An isoleucine near the start of a helix was the landmark of this site, sitting where the antibody's heavy chain (HC) and light chain (LC) met. It belonged to the target, a DUF2007 domain-containing protein from Gammaproteobacteria.

Target sequence: MKPVYHPQNTIEAHLIRGMLAQQGIECVIQGEYLQGGLGELPMAGTLAVLVSENTFDSAREIIASYEQSLLA

Starting antibody Fv: VH: EVQLQQSGPELVKPGASVKISCKASGYTFTKSLMNWVKQSHGKSLEWIGNIFPGIGFTSYNQKFKGKATLTVDKSSTTAYMELRSLTSEDSAVYYCTRIEFSRAAFDYWGQGTTLTVSS VL: DIVMTQSHKFMSTSVGDRVSITCKASQDIGNDLAWYQQKPGQSPKLLIYSASNRFTGVPDRFTGSGSGTDFTFTISSVQAEDLAVYYCQQLHSIPLTFGGGTKLEIK

A model of the two together, with the target as the first chain:
Amino acid sequence: MKPVYHPQNTIEAHLIRGMLAQQGIECVIQGEYLQGGLGELPMAGTLAVLVSENTFDSAREIIASYEQSLLA
Amino acid sequence: EVQLQQSGPELVKPGASVKISCKASGYTFTKSLMNWVKQSHGKSLEWIGNIFPGIGFTSYNQKFKGKATLTVDKSSTTAYMELRSLTSEDSAVYYCTRIEFSRAAFDYWGQGTTLTVSS
Amino acid sequence: DIVMTQSHKFMSTSVGDRVSITCKASQDIGNDLAWYQQKPGQSPKLLIYSASNRFTGVPDRFTGSGSGTDFTFTISSVQAEDLAVYYCQQLHSIPLTFGGGTKLEIK
């Protein structure tokens, strides 16, 4: 499993998961429970979206398109 | 200042469809999530779904799949929710509300659109 | 689905009193919780995000605390204008879900 994106919070994480799932790519959101255990605001880089090595390149293509939409 | 301006109240017959609009201003429309929420009888709040206007991606509460369709018009910075096959169970106040990715919360809300389905 | 429970539908208080409203999640949601105020005839307004952070312009008398499954919203000195229904909401997973609300009444 390799990280393909580091969302700012669980809402962005689920958006990424949804976009990947639409293309048949399964992922895991790592650090989902650790955010709450820090006692204050989520720390930057505490969440990660992980995919299998076999799907990494396909997932990165989808995420690159998403990142492009944020740069406008 | 962030503002979400919704279309006015609707009185419709059972079986019809309605399309509620939400005009956004004061922020970059394509970089936030637009969410829709149902409030029955001024009581419970139910999340219907959201849309990411940047690429048009939608997520729905399973309860509202087949009932609600979310769209956007990026050029007018307007989000839409269409409700189909209306019944009296759909009578409620409907809100649009946004989530900015820097903050996981519904930080700004529209004024609400009252839908009355009456035979 | 994550069920958010506010055990008190109504609470009566007096101006100047301290009041606390509780919210319980059916599973661990970390700090992915928000509190909203809805005054009569108005749309909801965000007060607290990430369990404990006040949104811009929210008076200091409003505070939030807790993590995991048990959360508390506190008004340190109630004002007459605090008459409203208060909702908690989890933003940990979809579907996003709300508590049933707690109506604060001023006697």

Residues are numbered sequentially along each chain, without an antibody numbering scheme. All structures and binding effects here were computed, and only experiments could confirm them.

That isoleucine, target Ile11, lay among HC Ile99, LC Leu91 and LC Leu96. Farther along the helix, target Leu15 met HC Phe52, Phe57 and Phe101, and Phe52 also reached Tyr66 and Leu70 near the target's C-terminus. Each variant was built on, and compared with, the best design so far, called the reference.

## Variant 1: Small polar residues

HC Phe101Ser/LC Gly30Asn replaced a ring resting on target Glu12 and Leu15, along with a glycine that had no lasting contact. Predicted binding was weaker than for the starting design. Serine kept the backbone hydrogen bond to target Asn9 but lost the packing, a plausible cost, while the asparagine found no steady partner.

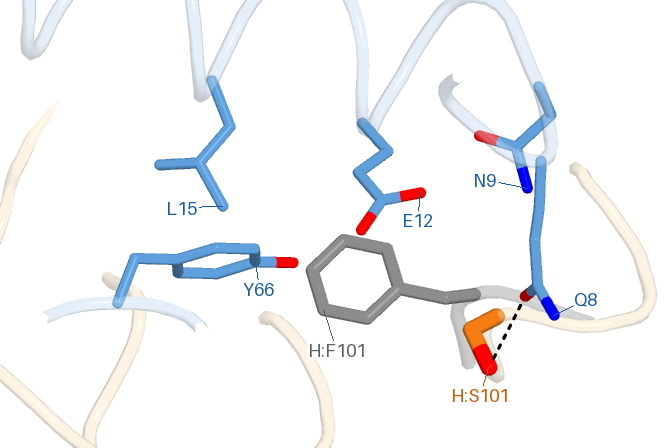
HC Phe101Ser near target Asn9, Glu12 and Leu15, with the old side chain in gray, the new one in orange and the target in blue. Dashes in these pictures mark polar contacts in a single prediction; the description keeps to bonds found in a majority of the models.

## Variant 2: A pair of amides

HC Phe57 lay across target Leu15, Gly18, Met19 and Gln22, and HC Ala104 touched Asn9. With HC Phe57Asn/Ala104Gln, the design ranked lower. The antibody adopted a different pose, in which Asn57 only grazed target Gln23 and Ser58, while Gln104 hydrogen-bonded to target Gln22 and the Leu15 backbone. Losing the broad ring may have unseated the original arrangement, though the larger glutamine could also have done so.

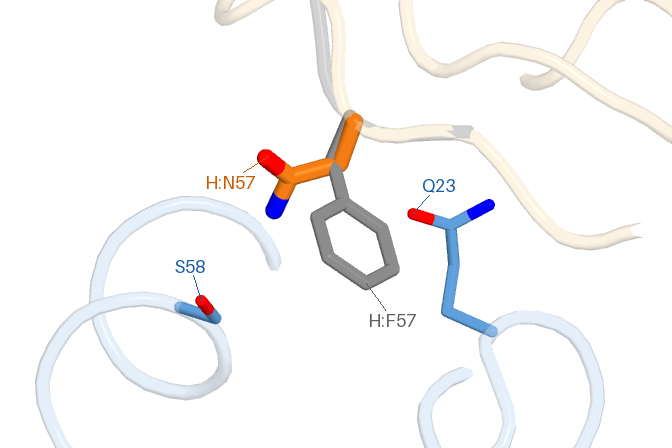
HC Phe57Asn near target Gln23 and Ser58, with the old binder overlaid on the new pose.

## Variant 3: Tyrosine and valine

HC Phe101Tyr/LC Gly30Val revisited the ring on target Glu12 and Leu15 and the unengaged glycine. The pair was predicted to diminish binding. Valine reached target Gln35, and tyrosine kept Asn9 and Glu12 but let go of Leu15. Its hydroxyl may have been awkward to accommodate.

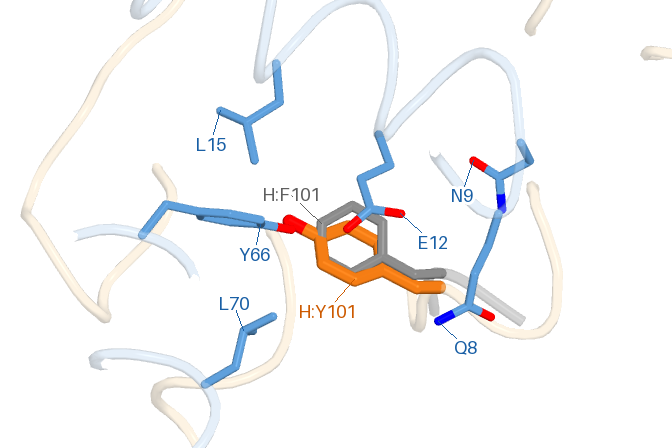
HC Phe101Tyr beside target Asn9, Glu12 and Leu15.

## Variant 4: Around the helix start

In HC Phe101Leu/LC Asp32Leu/LC Leu91Thr, the ring on target Glu12 and Leu15 changed again. LC Asp32 had only brushed target Thr10, whereas LC Leu91 had bonded to it through its backbone and leaned on Ile11. Predicted binding was far weaker.

Thr91 preserved those contacts and Leu32 settled against Thr10. Leu101 held Asn9 and Glu12, and HC Leu33 picked up Leu15. The contacts did not explain so large a drop, although a polar threonine beside hydrophobic Ile11 was one suspect.

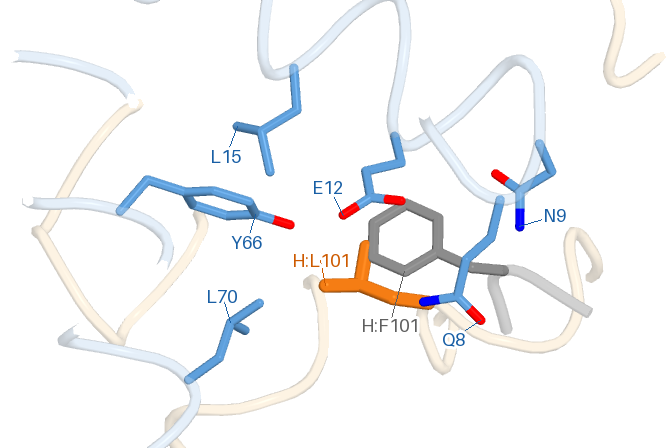
HC Phe101Leu with target Asn9, Glu12 and Leu15.

## Variant 5: Exchanging isoleucines

HC Ile55His/Ile99Leu altered the side chains touching target Met19 and Ile11, respectively. This variant was predicted to bind more weakly. Both contacts survived, and HC Lys31 and Gly54 even gained contacts with target Leu71 and Ser69. Histidine's polarity or leucine's different branching may have fitted less well, but the contacts gave no clear answer.

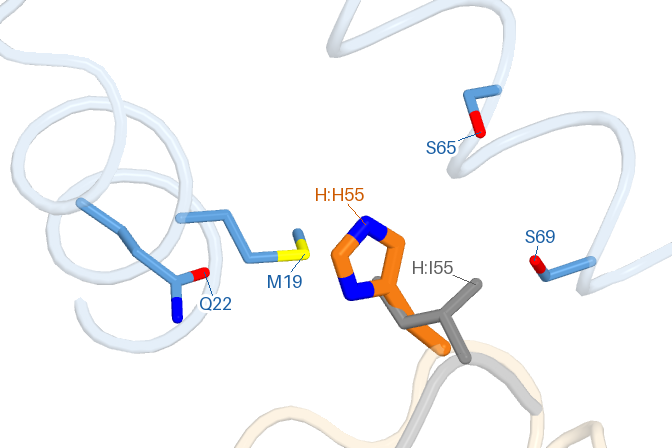
HC Ile55His among target Met19, Gln22, Ser65 and Ser69.

## Variant 6: Added hydroxyls

HC Gly54Ser/Phe101Tyr changed a glycine at the fringe of target Ser69 and the ring on Glu12 and Leu15. The mutations were expected to hurt. Ser54 formed hydrogen bonds with Ser69, but Tyr101 kept only its backbone bond to Asn9. HC Lys31 and Ile55 also lost their packing against target Leu70 and Met19, so the new bonds perhaps failed to repay the lost nonpolar contact.

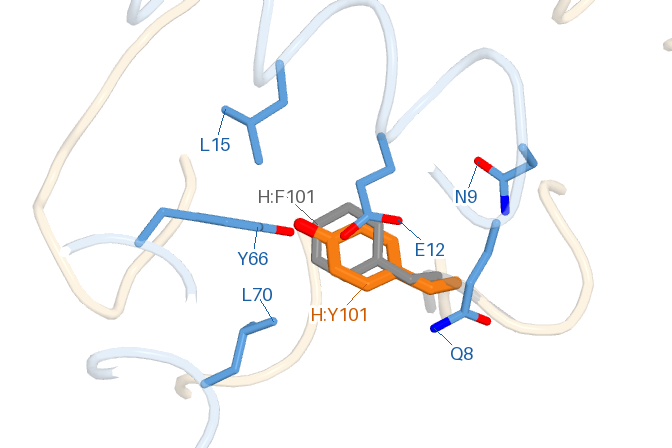
HC Phe101Tyr with target Glu12, Leu15, Tyr66 and Leu70.

## Variant 7: Leucine and glycine

HC Phe101Leu/LC Ser93Gly removed the ring from target Glu12 and Leu15 and trimmed a serine that skimmed His14. Predicted binding was stronger, and this variant became the reference.

Leu101 retained the backbone bond to target Asn9, and Gly93 still hardly met His14. The gains came from other residues, as HC Leu33 closed on target Leu15 and LC Ile94 on His14. Glycine's flexibility may have let its loop settle closer. Since Phe101Leu also appeared in variant 4, that large drop probably involved the accompanying LC mutations.

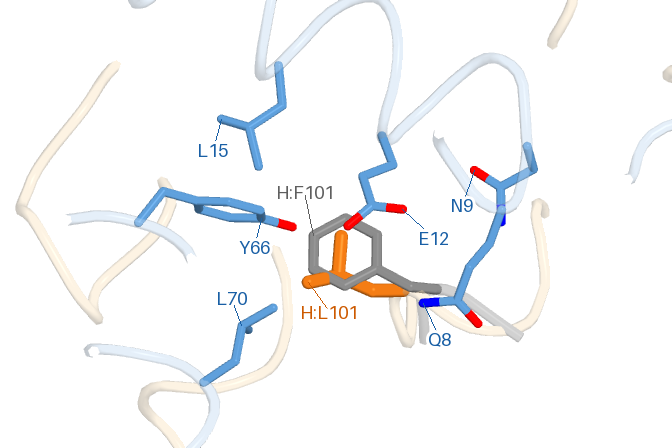
HC Phe101Leu near target Gln8, Asn9, Glu12 and Leu15.

## Variant 8: A pair of tyrosines

HC Lys31 touched target Leu70 and bonded to its backbone, while HC Phe57 covered Leu15, Gly18, Met19 and Gln22. HC Lys31Tyr/Phe57Tyr left predicted binding about the same and was not kept. Tyr57 covered the same patch, suggesting that either ring could serve. Tyr31 stayed against Leu70 and hydrogen-bonded to target Gln8, and HC Ile55 traded Met19 for Tyr66.

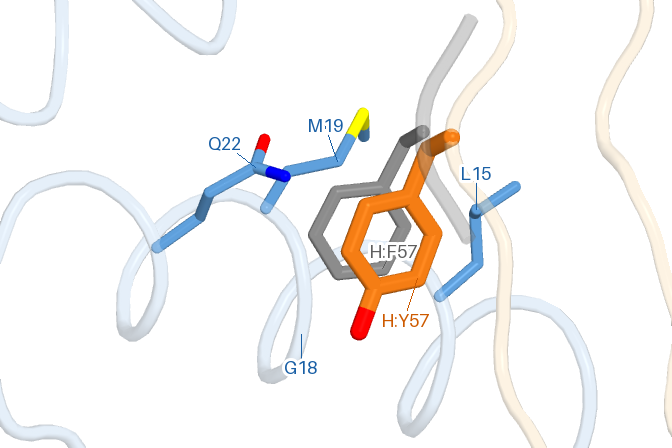
HC Phe57Tyr over target Leu15, Gly18, Met19 and Gln22.

## Variant 9: Shorter side chains

HC Phe52Asn/Ile99Val shrank both the ring spanning target Leu15, Tyr66 and Leu70 and the isoleucine on Ile11. It ranked below the reference. Val99 still reached Ile11, but Asn52 retained only Leu15. HC Lys31 stopped packing against Leu70, although HC Ile55 gained Tyr66. The missing aromatic bridge seemed the likelier cause.

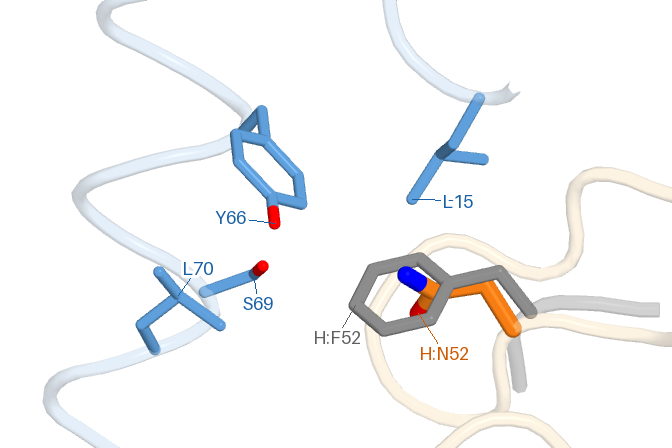
HC Phe52Asn beside target Leu15, Tyr66, Ser69 and Leu70.

## Variant 10: Exchanging leucines

HC Leu101Phe/LC Leu96Asn replaced one leucine whose backbone bonded to target Asn9 and another that pressed on Ile11. Together they were predicted to diminish binding. The restored phenylalanine regained Glu12 and Leu15, while Asn96 scarcely reached Ile11. Thinning the hydrophobic cover on Ile11 probably mattered, though the reversal at HC 101 may have contributed.

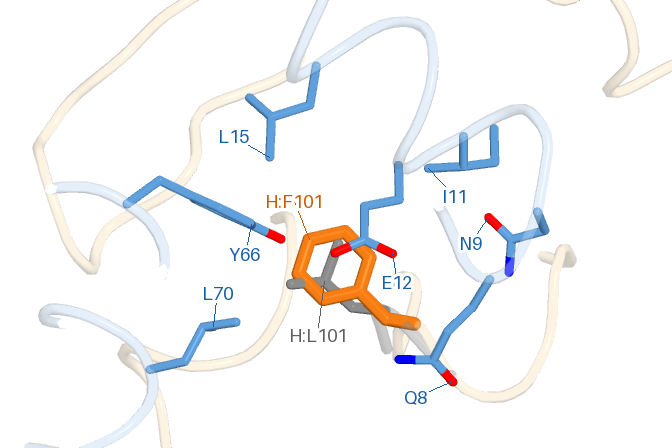
HC Leu101Phe with target Asn9, Ile11, Glu12 and Leu15.

## Variant 11: Branching and charge

Next to HC Leu101 and its backbone bond to target Asn9, HC Ser102 lightly touched Gln8 and Asn9. HC Leu101Ile/Ser102Arg was predicted to bind much more weakly. Ile101 kept the bond and met target Glu12, but arginine gained nothing, and HC Ala104 came away from Asn9. Branching near the backbone or a bulky charged neighbor may have disturbed the loop.

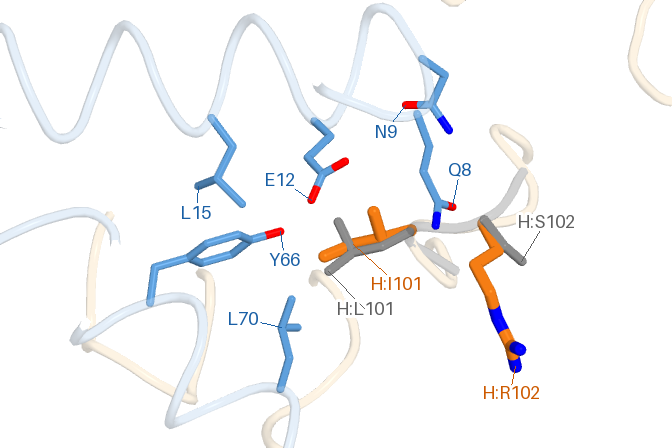
HC Leu101Ile/Ser102Arg near target Gln8, Asn9 and Glu12.

## Variant 12: The middle of CDR-H3

HC Ser102Tyr/Arg103Gln changed residues with only glancing contacts, the serine at target Gln8 and Asn9 and the arginine at Asn9. The result ranked lower. Tyr102 now rested on Gln8 and Gln103 remained marginal, so the contacts left the decline unexplained.

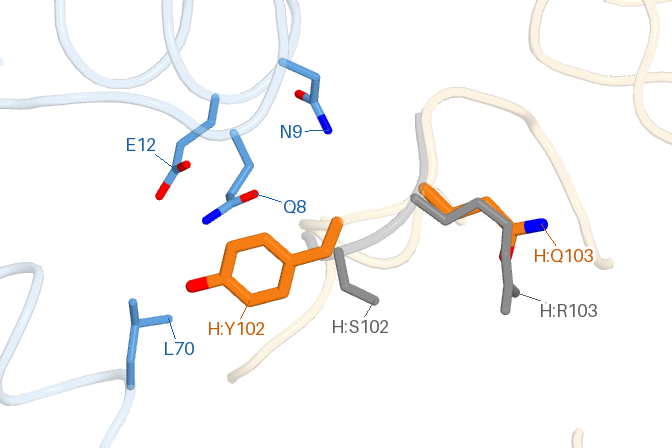
HC Ser102Tyr/Arg103Gln beside target Gln8, Asn9, Glu12 and Leu70.

## Variant 13: Larger side chains

Before HC Gly54Leu/HC Ala104Phe/LC Asp28Asn, the glycine brushed target Ser69, the alanine sat against Asn9, and the aspartate had no stable partner. Predicted binding became far weaker. Leu54 and Phe104 met Ser69 and Asn9, and Asn28 stayed unengaged. The pose shifted, however, separating HC Phe57 from target Met19 and breaking the backbone bond from LC His92 to His14. The added bulk may have pushed the antibody out of place.

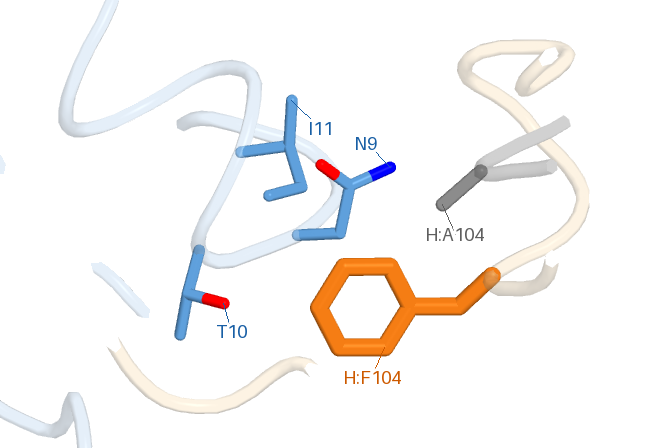
HC Ala104Phe next to target Asn9, Thr10 and Ile11.

## Variant 14: Close relatives in CDR-H2

HC Phe52Tyr/Ile55Leu modified the ring on target Leu15, Tyr66 and Leu70 and the isoleucine on Met19. The pair was predicted to boost binding and was carried forward. Tyr52 kept its partners and added packing and a hydrogen bond at target Ser69, while Leu55 moved onto Tyr66 and Ser69. HC Ala104 gained target Ile11, and HC Lys31 lost its hold on Leu70. A closer fit around Ser69 plausibly outweighed that loss.

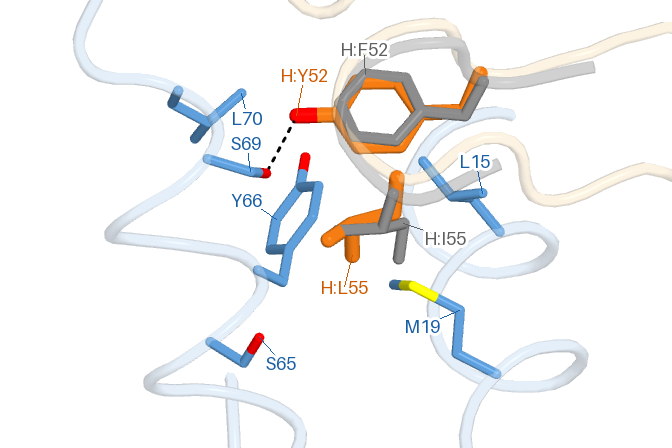
HC Phe52Tyr/Ile55Leu among target Leu15, Met19, Tyr66 and Ser69.

## Variant 15: Aliphatic replacements

HC Lys31Val/HC Ser32Ala/LC Ile94Leu changed a lysine now barely reaching target Leu70, a serine without steady contact, and the isoleucine on His14. The variant was predicted to bind more tightly and became the reference. Val31 took up Leu70, Leu94 stayed on His14, and Ala32 made no lasting contact. Meanwhile HC Tyr52 released Leu70 and HC Ala104 released Ile11. Compact, nonpolar valine may have suited Leu70 better than lysine, but its effect was not isolated.

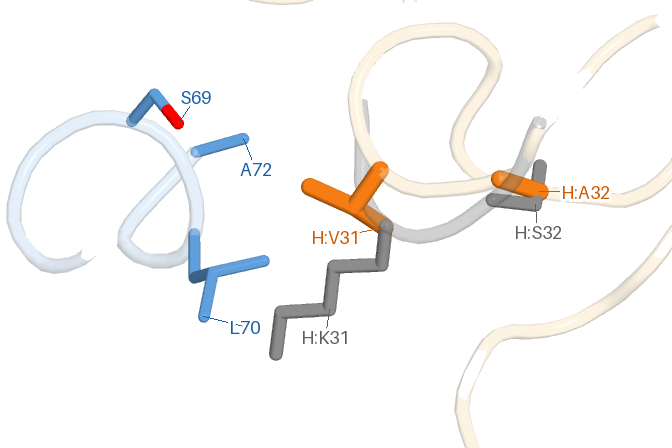
HC Lys31Val/Ser32Ala near target Ser69, Leu70 and Ala72.

## What the predictions favored

Variant 15 was the best design overall and ranked far above the start. It carried HC Lys31Val/Ser32Ala/Phe52Tyr/Ile55Leu/Phe101Leu and LC Ser93Gly/Ile94Leu, and its interface was modelled with confidence.

Final sequence: VH: EVQLQQSGPELVKPGASVKISCKASGYTFTVALMNWVKQSHGKSLEWIGNIYPGLGFTSYNQKFKGKATLTVDKSSTTAYMELRSLTSEDSAVYYCTRIELSRAAFDYWGQGTTLTVSS VL: DIVMTQSHKFMSTSVGDRVSITCKASQDIGNDLAWYQQKPGQSPKLLIYSASNRFTGVPDRFTGSGSGTDFTFTISSVQAEDLAVYYCQQLHGLPLTFGGGTKLEIK

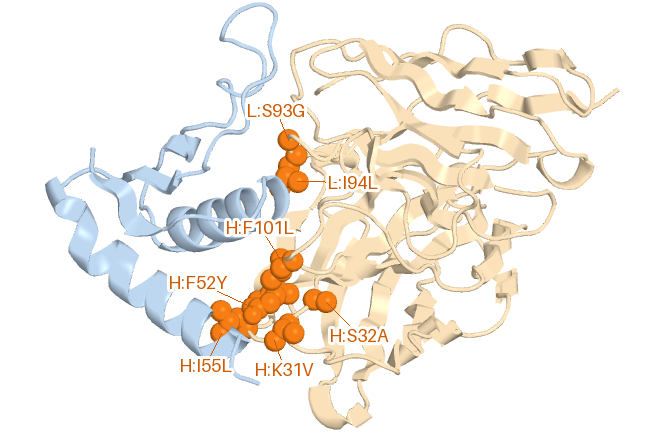
The final complex, with the target in pale blue, the binder in pale orange and the side chains that differ from the start as orange spheres.

The predictions favored hydrophobic cover along the target's helices. Target Ile11 suited aliphatic partners at HC 99, LC 91 and LC 96. The patch from target Leu15 to Gln22 suited an aromatic ring at HC 57, with HC Leu33 also on Leu15. Tyrosine at HC 52 linked Leu15 to target Tyr66 and Ser69, supported by leucine at HC 55 and by valine at HC 31 against Leu70. At target His14, the preferred arrangement was an aliphatic LC 94 beside a glycine. Backbone hydrogen bonds from HC 101, LC 91 and LC 92 held target Asn9, Thr10 and His14.

Because mutations were always combined, the cautions remained inferences. The predictions disfavored variants that put small polar residues at HC 52 or 57, set polar side chains beside target Ile11, placed serine or tyrosine at HC 101, or added bulk at HC 54, 102 or 104. New hydrogen bonds appeared worthwhile only when the hydrophobic packing around them largely survived.